An antibody Fv against a Roadblock/LAMTOR2 domain protein

The target was a Roadblock/LAMTOR2 domain-containing protein from candidate phyla bacteria, possibly a single domain of it: MIKEILEKIMEISGVKGVEAITKDGLVIEKLFYENETSDVLGAMVAKINREMEMSIGRSTDTLPIFSTIYTNKHEVLFISKEKFIIVVLAEKNVNIGALIIQIKSVASQIQSQI

The starting antibody had these heavy (HC) and light (LC) variable domains: VH: QVQLQESGPGLVKPSETLSLTCTVSGFSVSKAFWHWVRQAPGKGLEWLGVINSYGFRAYNTPFTSRLTISVDTSKNQFSLKLSSVTAADTAVYYCARPNSENGLHWGQGTLVTVSS VL: EIVLTQSPDFQSVTPKEKVTITCRASQSINIFLHWYQQKPDQSPKLLIKHASELLSGIPSRFSGSGSGTDFTLTINSLEAEDAATYYCQQMGFRSVTFGQGTKLEIK

Computed backbone of the complex, before any changes:
């Protein structure tokens, strides 16, 4: 069920993979064309998200957090929900607007089922 | 370095089932999507389908009734079965995986001839 | 379902001349189109990814351009070793599509 919901993100051209992780960085579900990068990506995002949530100070006014990290080769997008995080790895030229919309939709669908 | 090696019978009789196996070395079959592509003699490349080790699969539309792709994680292999073959199924069959930086990484291919 | 249509199907070319091969997608694929070269009895070899990015070790006489639906592979000074069949390819989550191929021969 969760895996089928995540597949919708994979249908956007330029997406390399998607995962749902716990707030502590444990993988709930993932879909990657090539899985080597995903081994560390969830843990990194969970750490970043935790520091962001601690530093904001008024987390209820700022949830959910949607974040994008730009690197020289890739984009990492994530949305933090109360009990999980959706993490997406994409190519630099991905249609960012379409991807953001789909990530938010997928996160809402998963939240309604857990 | 990842190595892909196709294996199976080179000759299959009409109406029978074509079976091929791709043995993967240097990479876990559980960590990627895996493709079959074929090329009839003198013709272009034709994508057959894709599978991963967690149950995702998709087949090219003309093959949906005849094609089964499967994964054996214990042997680090994935395989193809194409039923009810005819002479039109004579081709070089390639196994391949997506490389997120480089498109597809191909095996060497194996010729399968469908003939009485 | 995305269809890729190449043009021309076949071209006989004099060495040192410029060659242009086109690929048209039935709907936008952004820049996510790849070009392959295939010589007789060999597996396809990736030349260009993402429409214009040459892979390491590919001669600079090869170039690619385009986005959306219209893409071009160019060989600026054809060498004899470039005689081959060329394919464009796109990869979606549920399907992979190849163009029908363009065969180049040396005059």
């Amino acid at each position: 069920m969760i895996k089928e919901i995540l597949e919708k993100i994979m249908e956007i051209s330029g997406v390399k993979g998607v995962e749902a992780i716990t707030k502590d960085g444990l993988v709930i579900e993932k879909l990657f064309y090539e899985n080597e990068t995903s081994d560390v990506l969830g843990a990194m995002v969970a750490k970043i998200n935790r520091e962001m949530e601690m530093s904001i100070g008024r987390s209820t006014d700022t949830l959910p957090i949607f974040s994008t990290i730009y690197t020289n080769k890739h984009e990492v997008l994530f949305i933090s929900k109360e009990k999980f995080i959706i993490v997406v790895l994409a190519e630099k030229n991905v249609n960012i607007g379409a991807l953001i919309i789909q990530i938010k939709s997928v996160a809402s669908q998963i939240q309604s089922q857990i | 370095q990842v190595q892909l090696q196709e294996s199976g019978p080179g000759l299959v009789k009409p109406s029978e089932t074509l079976s091929l196996t791709c043995t993967v070395s240097g990479f876990s079959v559980s960590k990627a999507f895996w493709h079959w592509v074929r090329q009839a003699p003198g013709k272009g490349l034709e994508w057959l389908g894709v599978i991963n080790s967690y149950g995702f699969r998709a087949y090219n539309t003309p093959f949906t009734s005849r094609l089964t792709i499967s994964v054996d994680t214990s042997k680090n292999q994935f395989s193809l079965k194409l039923s009810s073959v005819t002479a039109a199924d004579t081709a070089v069959y390639y196994c391949a995986r997506p490389n997120s930086e480089n498109g597809l990484h191909w095996g060497q291919g194996t010729l399968v001839t469908v003939s009485s | 379902e995305i269809v890729l249509t190449q043009s021309p199907d076949f071209q006989s070319v004099t060495p040192k001349e410029k060659v242009t091969i086109t690929c048209r997608a039935s709907q936008s694929i952004n820049i996510f189109l790849h070009w392959y070269q295939q010589k007789p009895d060999q597996s396809p070899k990736l030349l260009i990814k993402h429409a214009s990015e040459l892979l390491s070790g590919i001669p600079s006489r090869f170039s690619g351009s385009g986005s959306g639906t219209d893409f071009t592979l160019t060989i600026n000074s054809l060498e004899a070793e470039d005689a081959a069949t060329y394919y464009c390819q796109q990869m979606g989550f549920r399907s992979v599509t190849f163009g029908q191929g363009t065969k180049l021969e040396i005059k």

The site included the target's stretch from Leu31 to Glu36, a helix bearing Glu7, Met10 and Glu11, the adjoining Ser13 to Lys16, and a patch from Glu91 to Asn95. Numbering is sequential along each chain, and residues without an HC or LC label belong to the target. All structures and binding effects described here were computed, not measured. Each design was made from the best one so far, the reference, and compared with it.

Design 1 combined LC H50D and LC R94K. LC His50 had rested against Glu91, and LC Arg94 had formed salt bridges with Glu7 and Glu11. The design ranked far worse. No reliable pose emerged, though charge repulsion between the new aspartate and Glu91 was a plausible cause.

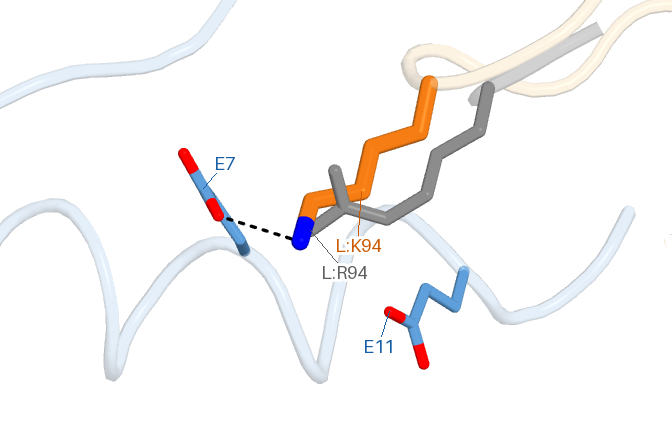
LC R94K beside Glu7 and Glu11, with the old side chain gray, the new one orange and target residues blue. Throughout, dashed lines are the polar contacts of just the one model drawn; the text counts only contacts that most of the models share.

Design 2 paired HC P98L with LC F93Y. HC Pro98 had grazed Tyr33, while LC Phe93 had lain against Glu7, Met10, Glu11 and Tyr33. This pair ranked worse. The modelled complex was too uncertain to implicate either the larger leucine or the added hydroxyl.

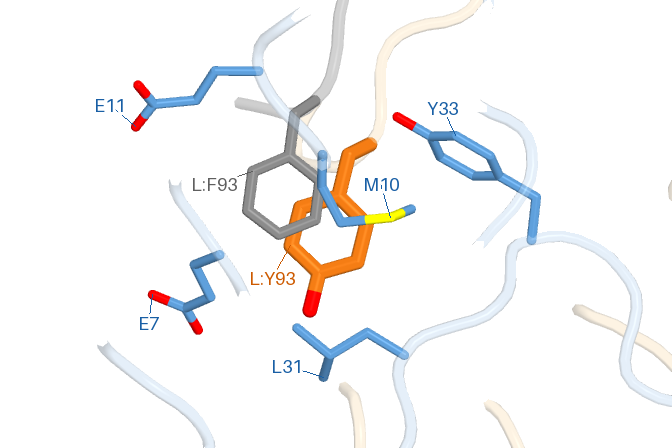
LC F93Y among target Glu7, Met10, Glu11, Leu31 and Tyr33.

Design 3 carried HC N102F and LC F93I, each in its chain's third binding loop. HC Asn102 had made no steady contact, and LC Phe93 had touched the helix and Tyr33. It ranked better and became the reference. HC Phe102 now lay against Gly14, Val15, Lys16, Tyr33 and Glu91. LC Ile93 kept Glu7, Met10 and Tyr33, adding a backbone hydrogen bond to that tyrosine. LC Met91 also reached Tyr33, although LC Arg94 lost Glu11. A ring covering unused surface probably helped, but the replacements were not tested separately.

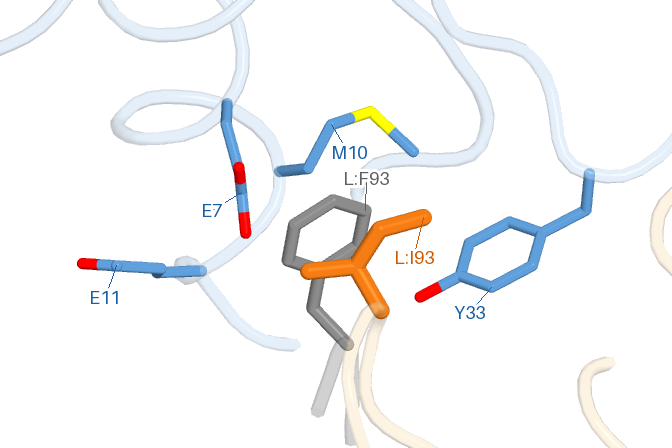
LC F93I with target Glu7, Met10, Glu11 and Tyr33.

Design 4 introduced HC F33W and LC N30T. HC Phe33 had contacted Phe32 and Tyr33, sharing a backbone hydrogen bond with the latter, and LC Asn30 had hydrogen-bonded to the Asn93 backbone. The result ranked far worse, without a dependable pose. The bulkier tryptophan may have lacked room in these surroundings.

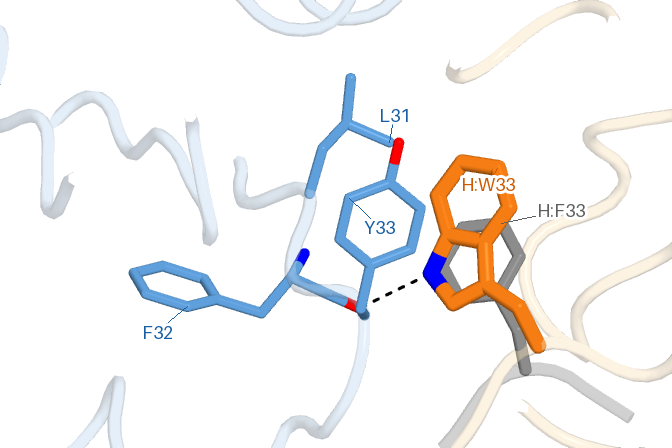
HC F33W near target Leu31, Phe32 and Tyr33.

Design 5 joined LC N30T to LC G92V. LC Asn30 had held the Asn93 backbone, and LC Gly92 had brushed Tyr33. The ranking was about the same, so the reference stayed. LC Thr30 preserved the hydrogen bond and touched Asn95, and LC Val92 met Glu11. Gains may have been offset by losses, including the backbone bond of HC Phe33.

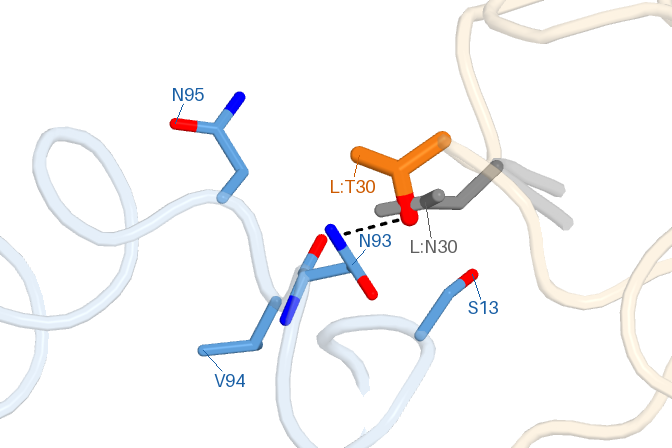
LC N30T beside target Ser13, Asn93, Val94 and Asn95.

Design 6 combined HC F33W with the reversion HC F102N. HC Phe33 had sat on Phe32 and Tyr33, and HC Phe102 had covered Gly14 to Lys16, Tyr33 and Glu91. It ranked far worse and could not be placed confidently. Giving up that broad aromatic contact was a likely cost, and the tryptophan may have added to it.

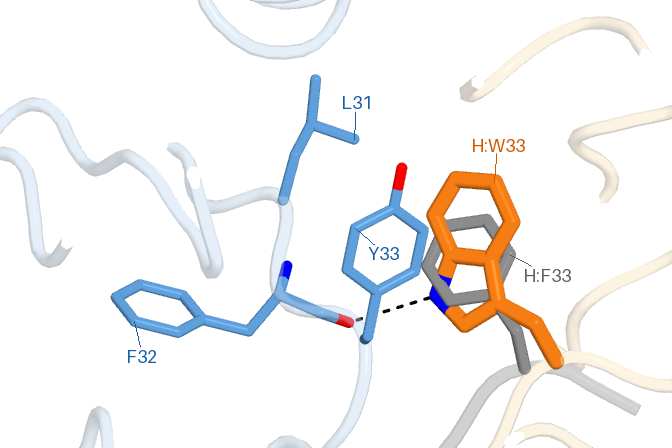
HC F33W with target Leu31, Phe32 and Tyr33.

In design 7 the replacements were HC S30L and LC F32W. HC Ser30 had only skimmed Asn35, whereas LC Phe32 had nestled against Ser13, Gly14, Glu91 and Asn93. The ranking was far worse. With no trustworthy pose, crowding by the larger ring remained a guess.

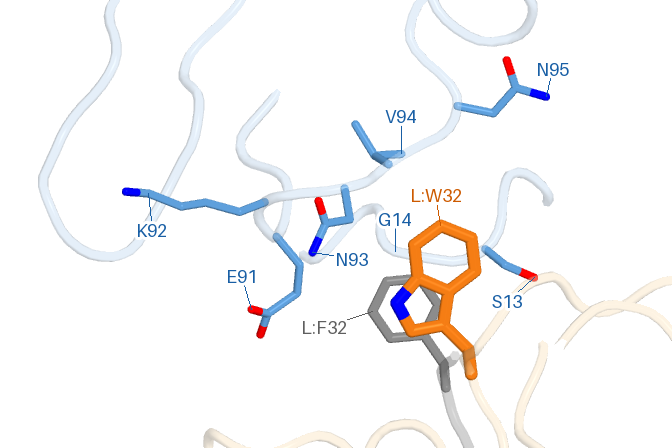
LC F32W amid target Ser13, Gly14 and Glu91 to Asn95.

Design 8 carried HC K31L and LC R94K. HC Lys31 had shared a backbone hydrogen bond with Asn35, and LC Arg94 had both leaned on Glu7 and formed a salt bridge with it. This design ranked worse. HC Leu31 kept the backbone bond and touched Glu36. LC Lys94 kept the salt bridge, but neither it nor LC Ile93 packed against Glu7, suggesting that charge alone did not replace arginine's broad, flat end.

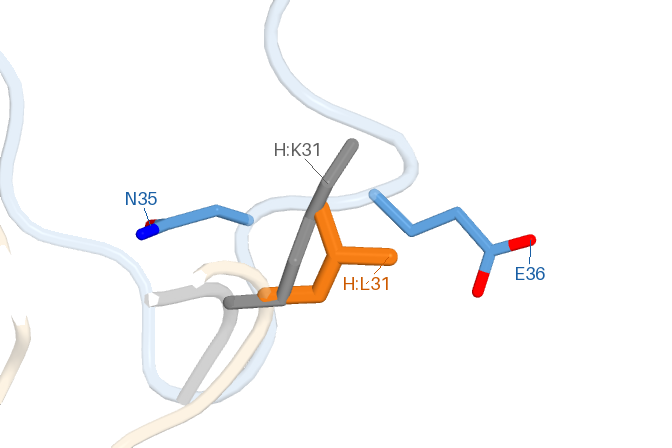
HC K31L next to target Asn35 and Glu36.

Design 9 paired HC K31D with LC I93P. HC Lys31 had bonded to the Asn35 backbone, and LC Ile93 had contacted Glu7, Met10 and Tyr33. The pair ranked far worse, and its pose was uncertain. Proline could have distorted a loop whose backbone bonded to Tyr33, and aspartate could have repelled Glu36.

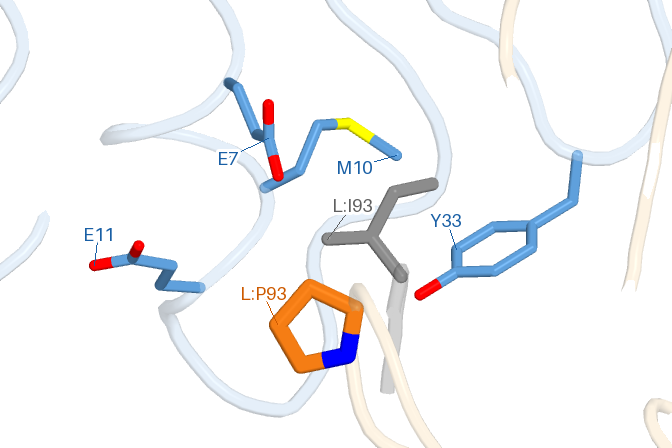
LC I93P laid onto the reference pose, with target Glu7, Met10, Glu11 and Tyr33.

Design 10 introduced HC F27Y and LC F32H. HC Phe27 had made only glancing contact with Glu36, while LC Phe32 had covered Ser13, Gly14, Glu91 and Asn93. It ranked far worse, giving no reliable complex. The smaller, more polar histidine may have covered that patch poorly, though the tyrosine could not be excluded.

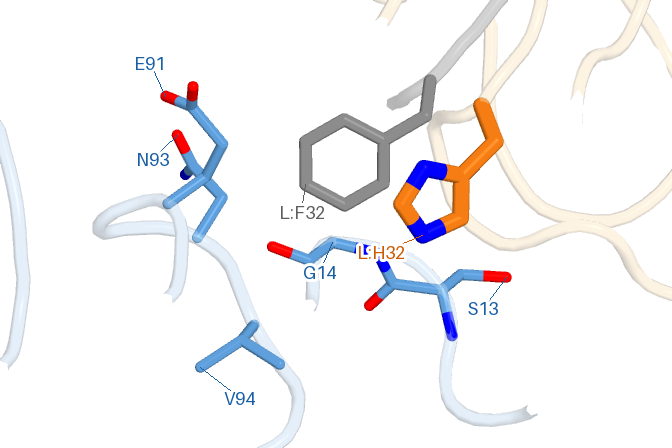
LC F32H overlaid on the reference pose, near target Ser13, Gly14, Glu91, Asn93 and Val94.

Design 11 brought together HC F33W and HC P98L. Both old residues had rested on Tyr33, and HC Phe33 also on Phe32. The design ranked far better and became the reference. HC Trp33 spanned Leu31, Phe32 and Tyr33 and hydrogen-bonded to the Phe32 backbone, while HC Leu98 stayed on Tyr33. HC Tyr54 gained a bond to the same backbone, and HC Lys31 a salt bridge with Glu36. Losses included the salt bridge from HC Arg97 to Glu34 and the backbone bond of LC Ile93. Each replacement had previously appeared only in designs that ranked worse, so they may have depended on each other: removing proline perhaps let the loop accommodate tryptophan. Their earlier partners differed, however, leaving this unproven.

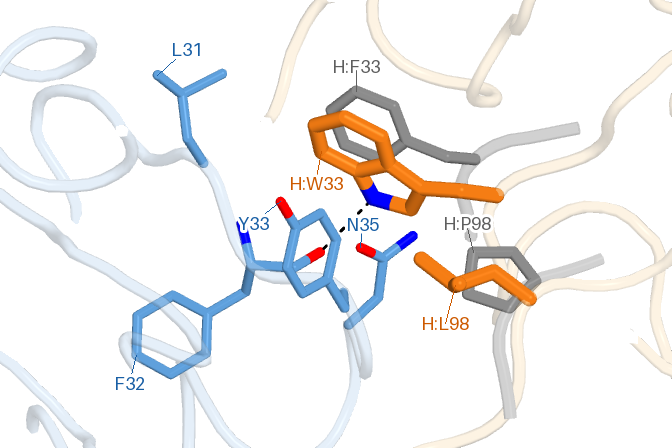
HC F33W and HC P98L with target Leu31, Phe32, Tyr33 and Asn35.

Design 12 combined HC L98E and HC N99V. HC Leu98 had lain against Tyr33, and HC Asn99 had lacked a steady partner. It ranked far worse. The pose was unresolved, but burying a carboxylate in place of leucine was a plausible penalty.

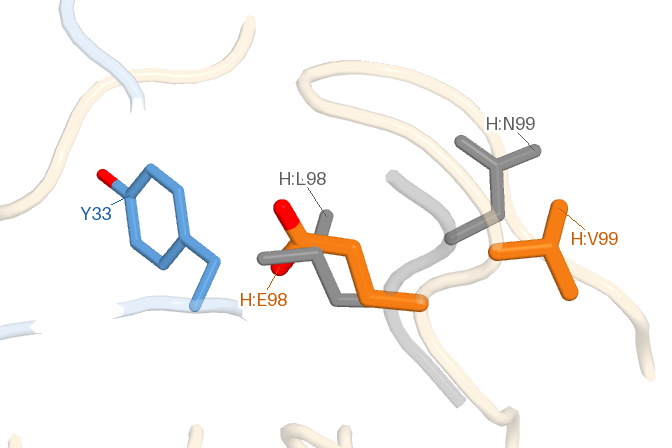
HC L98E and HC N99V laid onto the reference pose beside target Tyr33.

Design 13 carried HC S30N and LC N30D. The HC Ser30 backbone had hydrogen-bonded to Asn35, and LC Asn30 to the backbone of Asn93. A far worse ranking followed. Both bonds vanished, leaving HC Asn30 grazing Asn35 and LC Asp30 grazing Ser13 and Asn95, and packing at Glu7 loosened. Unlike asparagine or threonine, a charged aspartate side chain cannot donate a hydrogen bond, which may explain part of the drop.

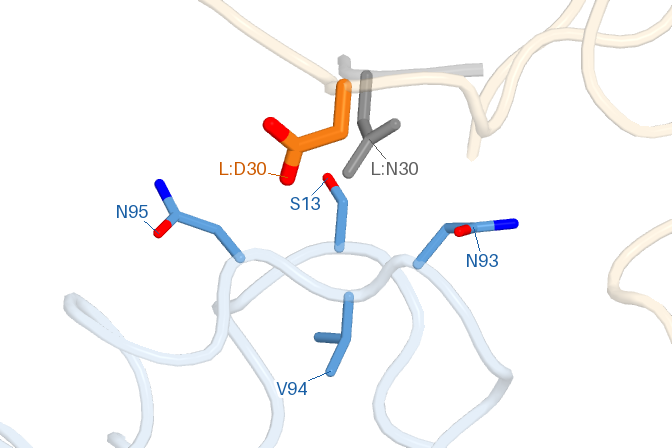
LC N30D near target Ser13, Asn93, Val94 and Asn95.

In design 14 the replacements were HC A32K and HC L98I. HC Ala32 had just reached Tyr33, on which HC Leu98 had rested. This one ranked far worse and yielded no dependable pose. A long charged chain or a differently branched one may have disturbed the fit around Tyr33.

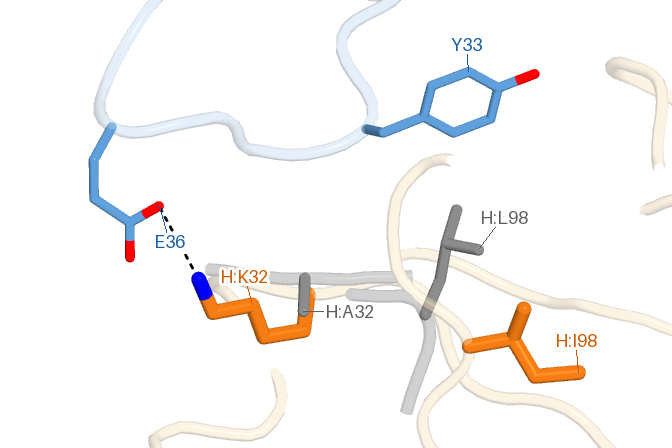
HC A32K and HC L98I with target Tyr33 and Glu36.

Design 15 paired HC S53Q with HC E101Y. HC Ser53 had lightly touched Asn35, and HC Glu101 had brushed Lys16 and Glu91. It ranked worse. HC Gln53 settled against Asn35, but HC Tyr101 found no steady contact. HC Lys31 lost its salt bridge with Glu36, which perhaps outweighed new packing by HC Tyr54.

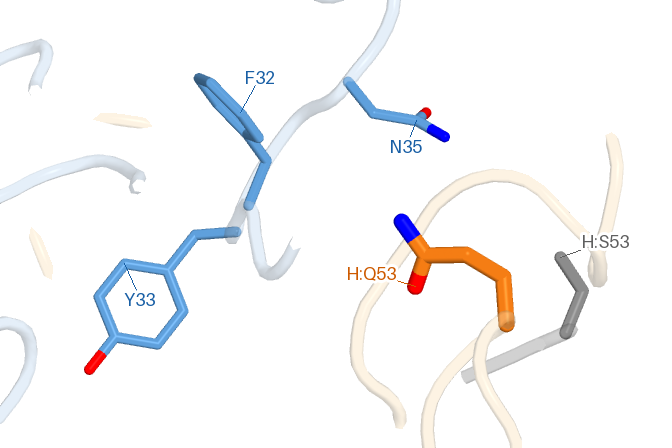
HC S53Q beside target Phe32, Tyr33 and Asn35.

The best overall was design 11, carrying HC F33W, HC P98L, HC N102F and LC F93I. It ranked far better than the start and had a confidently predicted interface. Its sequence was: VH: QVQLQESGPGLVKPSETLSLTCTVSGFSVSKAWWHWVRQAPGKGLEWLGVINSYGFRAYNTPFTSRLTISVDTSKNQFSLKLSSVTAADTAVYYCARLNSEFGLHWGQGTLVTVSS VL: EIVLTQSPDFQSVTPKEKVTITCRASQSINIFLHWYQQKPDQSPKLLIKHASELLSGIPSRFSGSGSGTDFTLTINSLEAEDAATYYCQQMGIRSVTFGQGTKLEIK

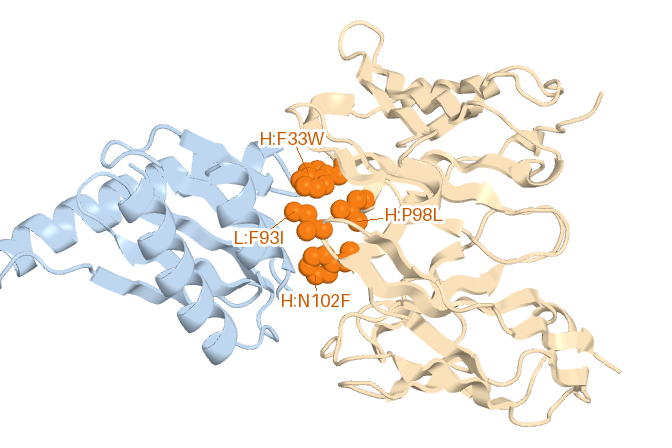
The whole final complex, with the target pale blue, the binder pale orange and side chains changed from the start as orange spheres.

The predictions favored surrounding target Tyr33 with nonpolar side chains: HC Trp33 together with HC Leu98, LC Met91, and HC Phe102, whose ring extended to Gly14, Val15, Lys16 and Glu91. Tryptophan at HC position 33 also bonded to the Phe32 backbone, but was favored only alongside that leucine. At the helix, the preferred design placed LC Ile93 on Glu7 and Met10, with LC Arg94 pairing with Glu7. Around the rim it kept HC Lys31 opposite Glu36, HC Tyr54 on the Phe32 backbone, LC Phe32 over Ser13 and Gly14, and a hydrogen-bond donor at LC position 30 for the Asn93 backbone.

The predictions disfavored designs with new acidic residues facing this glutamate-rich site, tryptophan or histidine at LC position 32, proline or tyrosine at LC position 93, or lysine for LC Arg94. Because replacements came in pairs, these cautions applied more firmly to the combinations than to any single residue.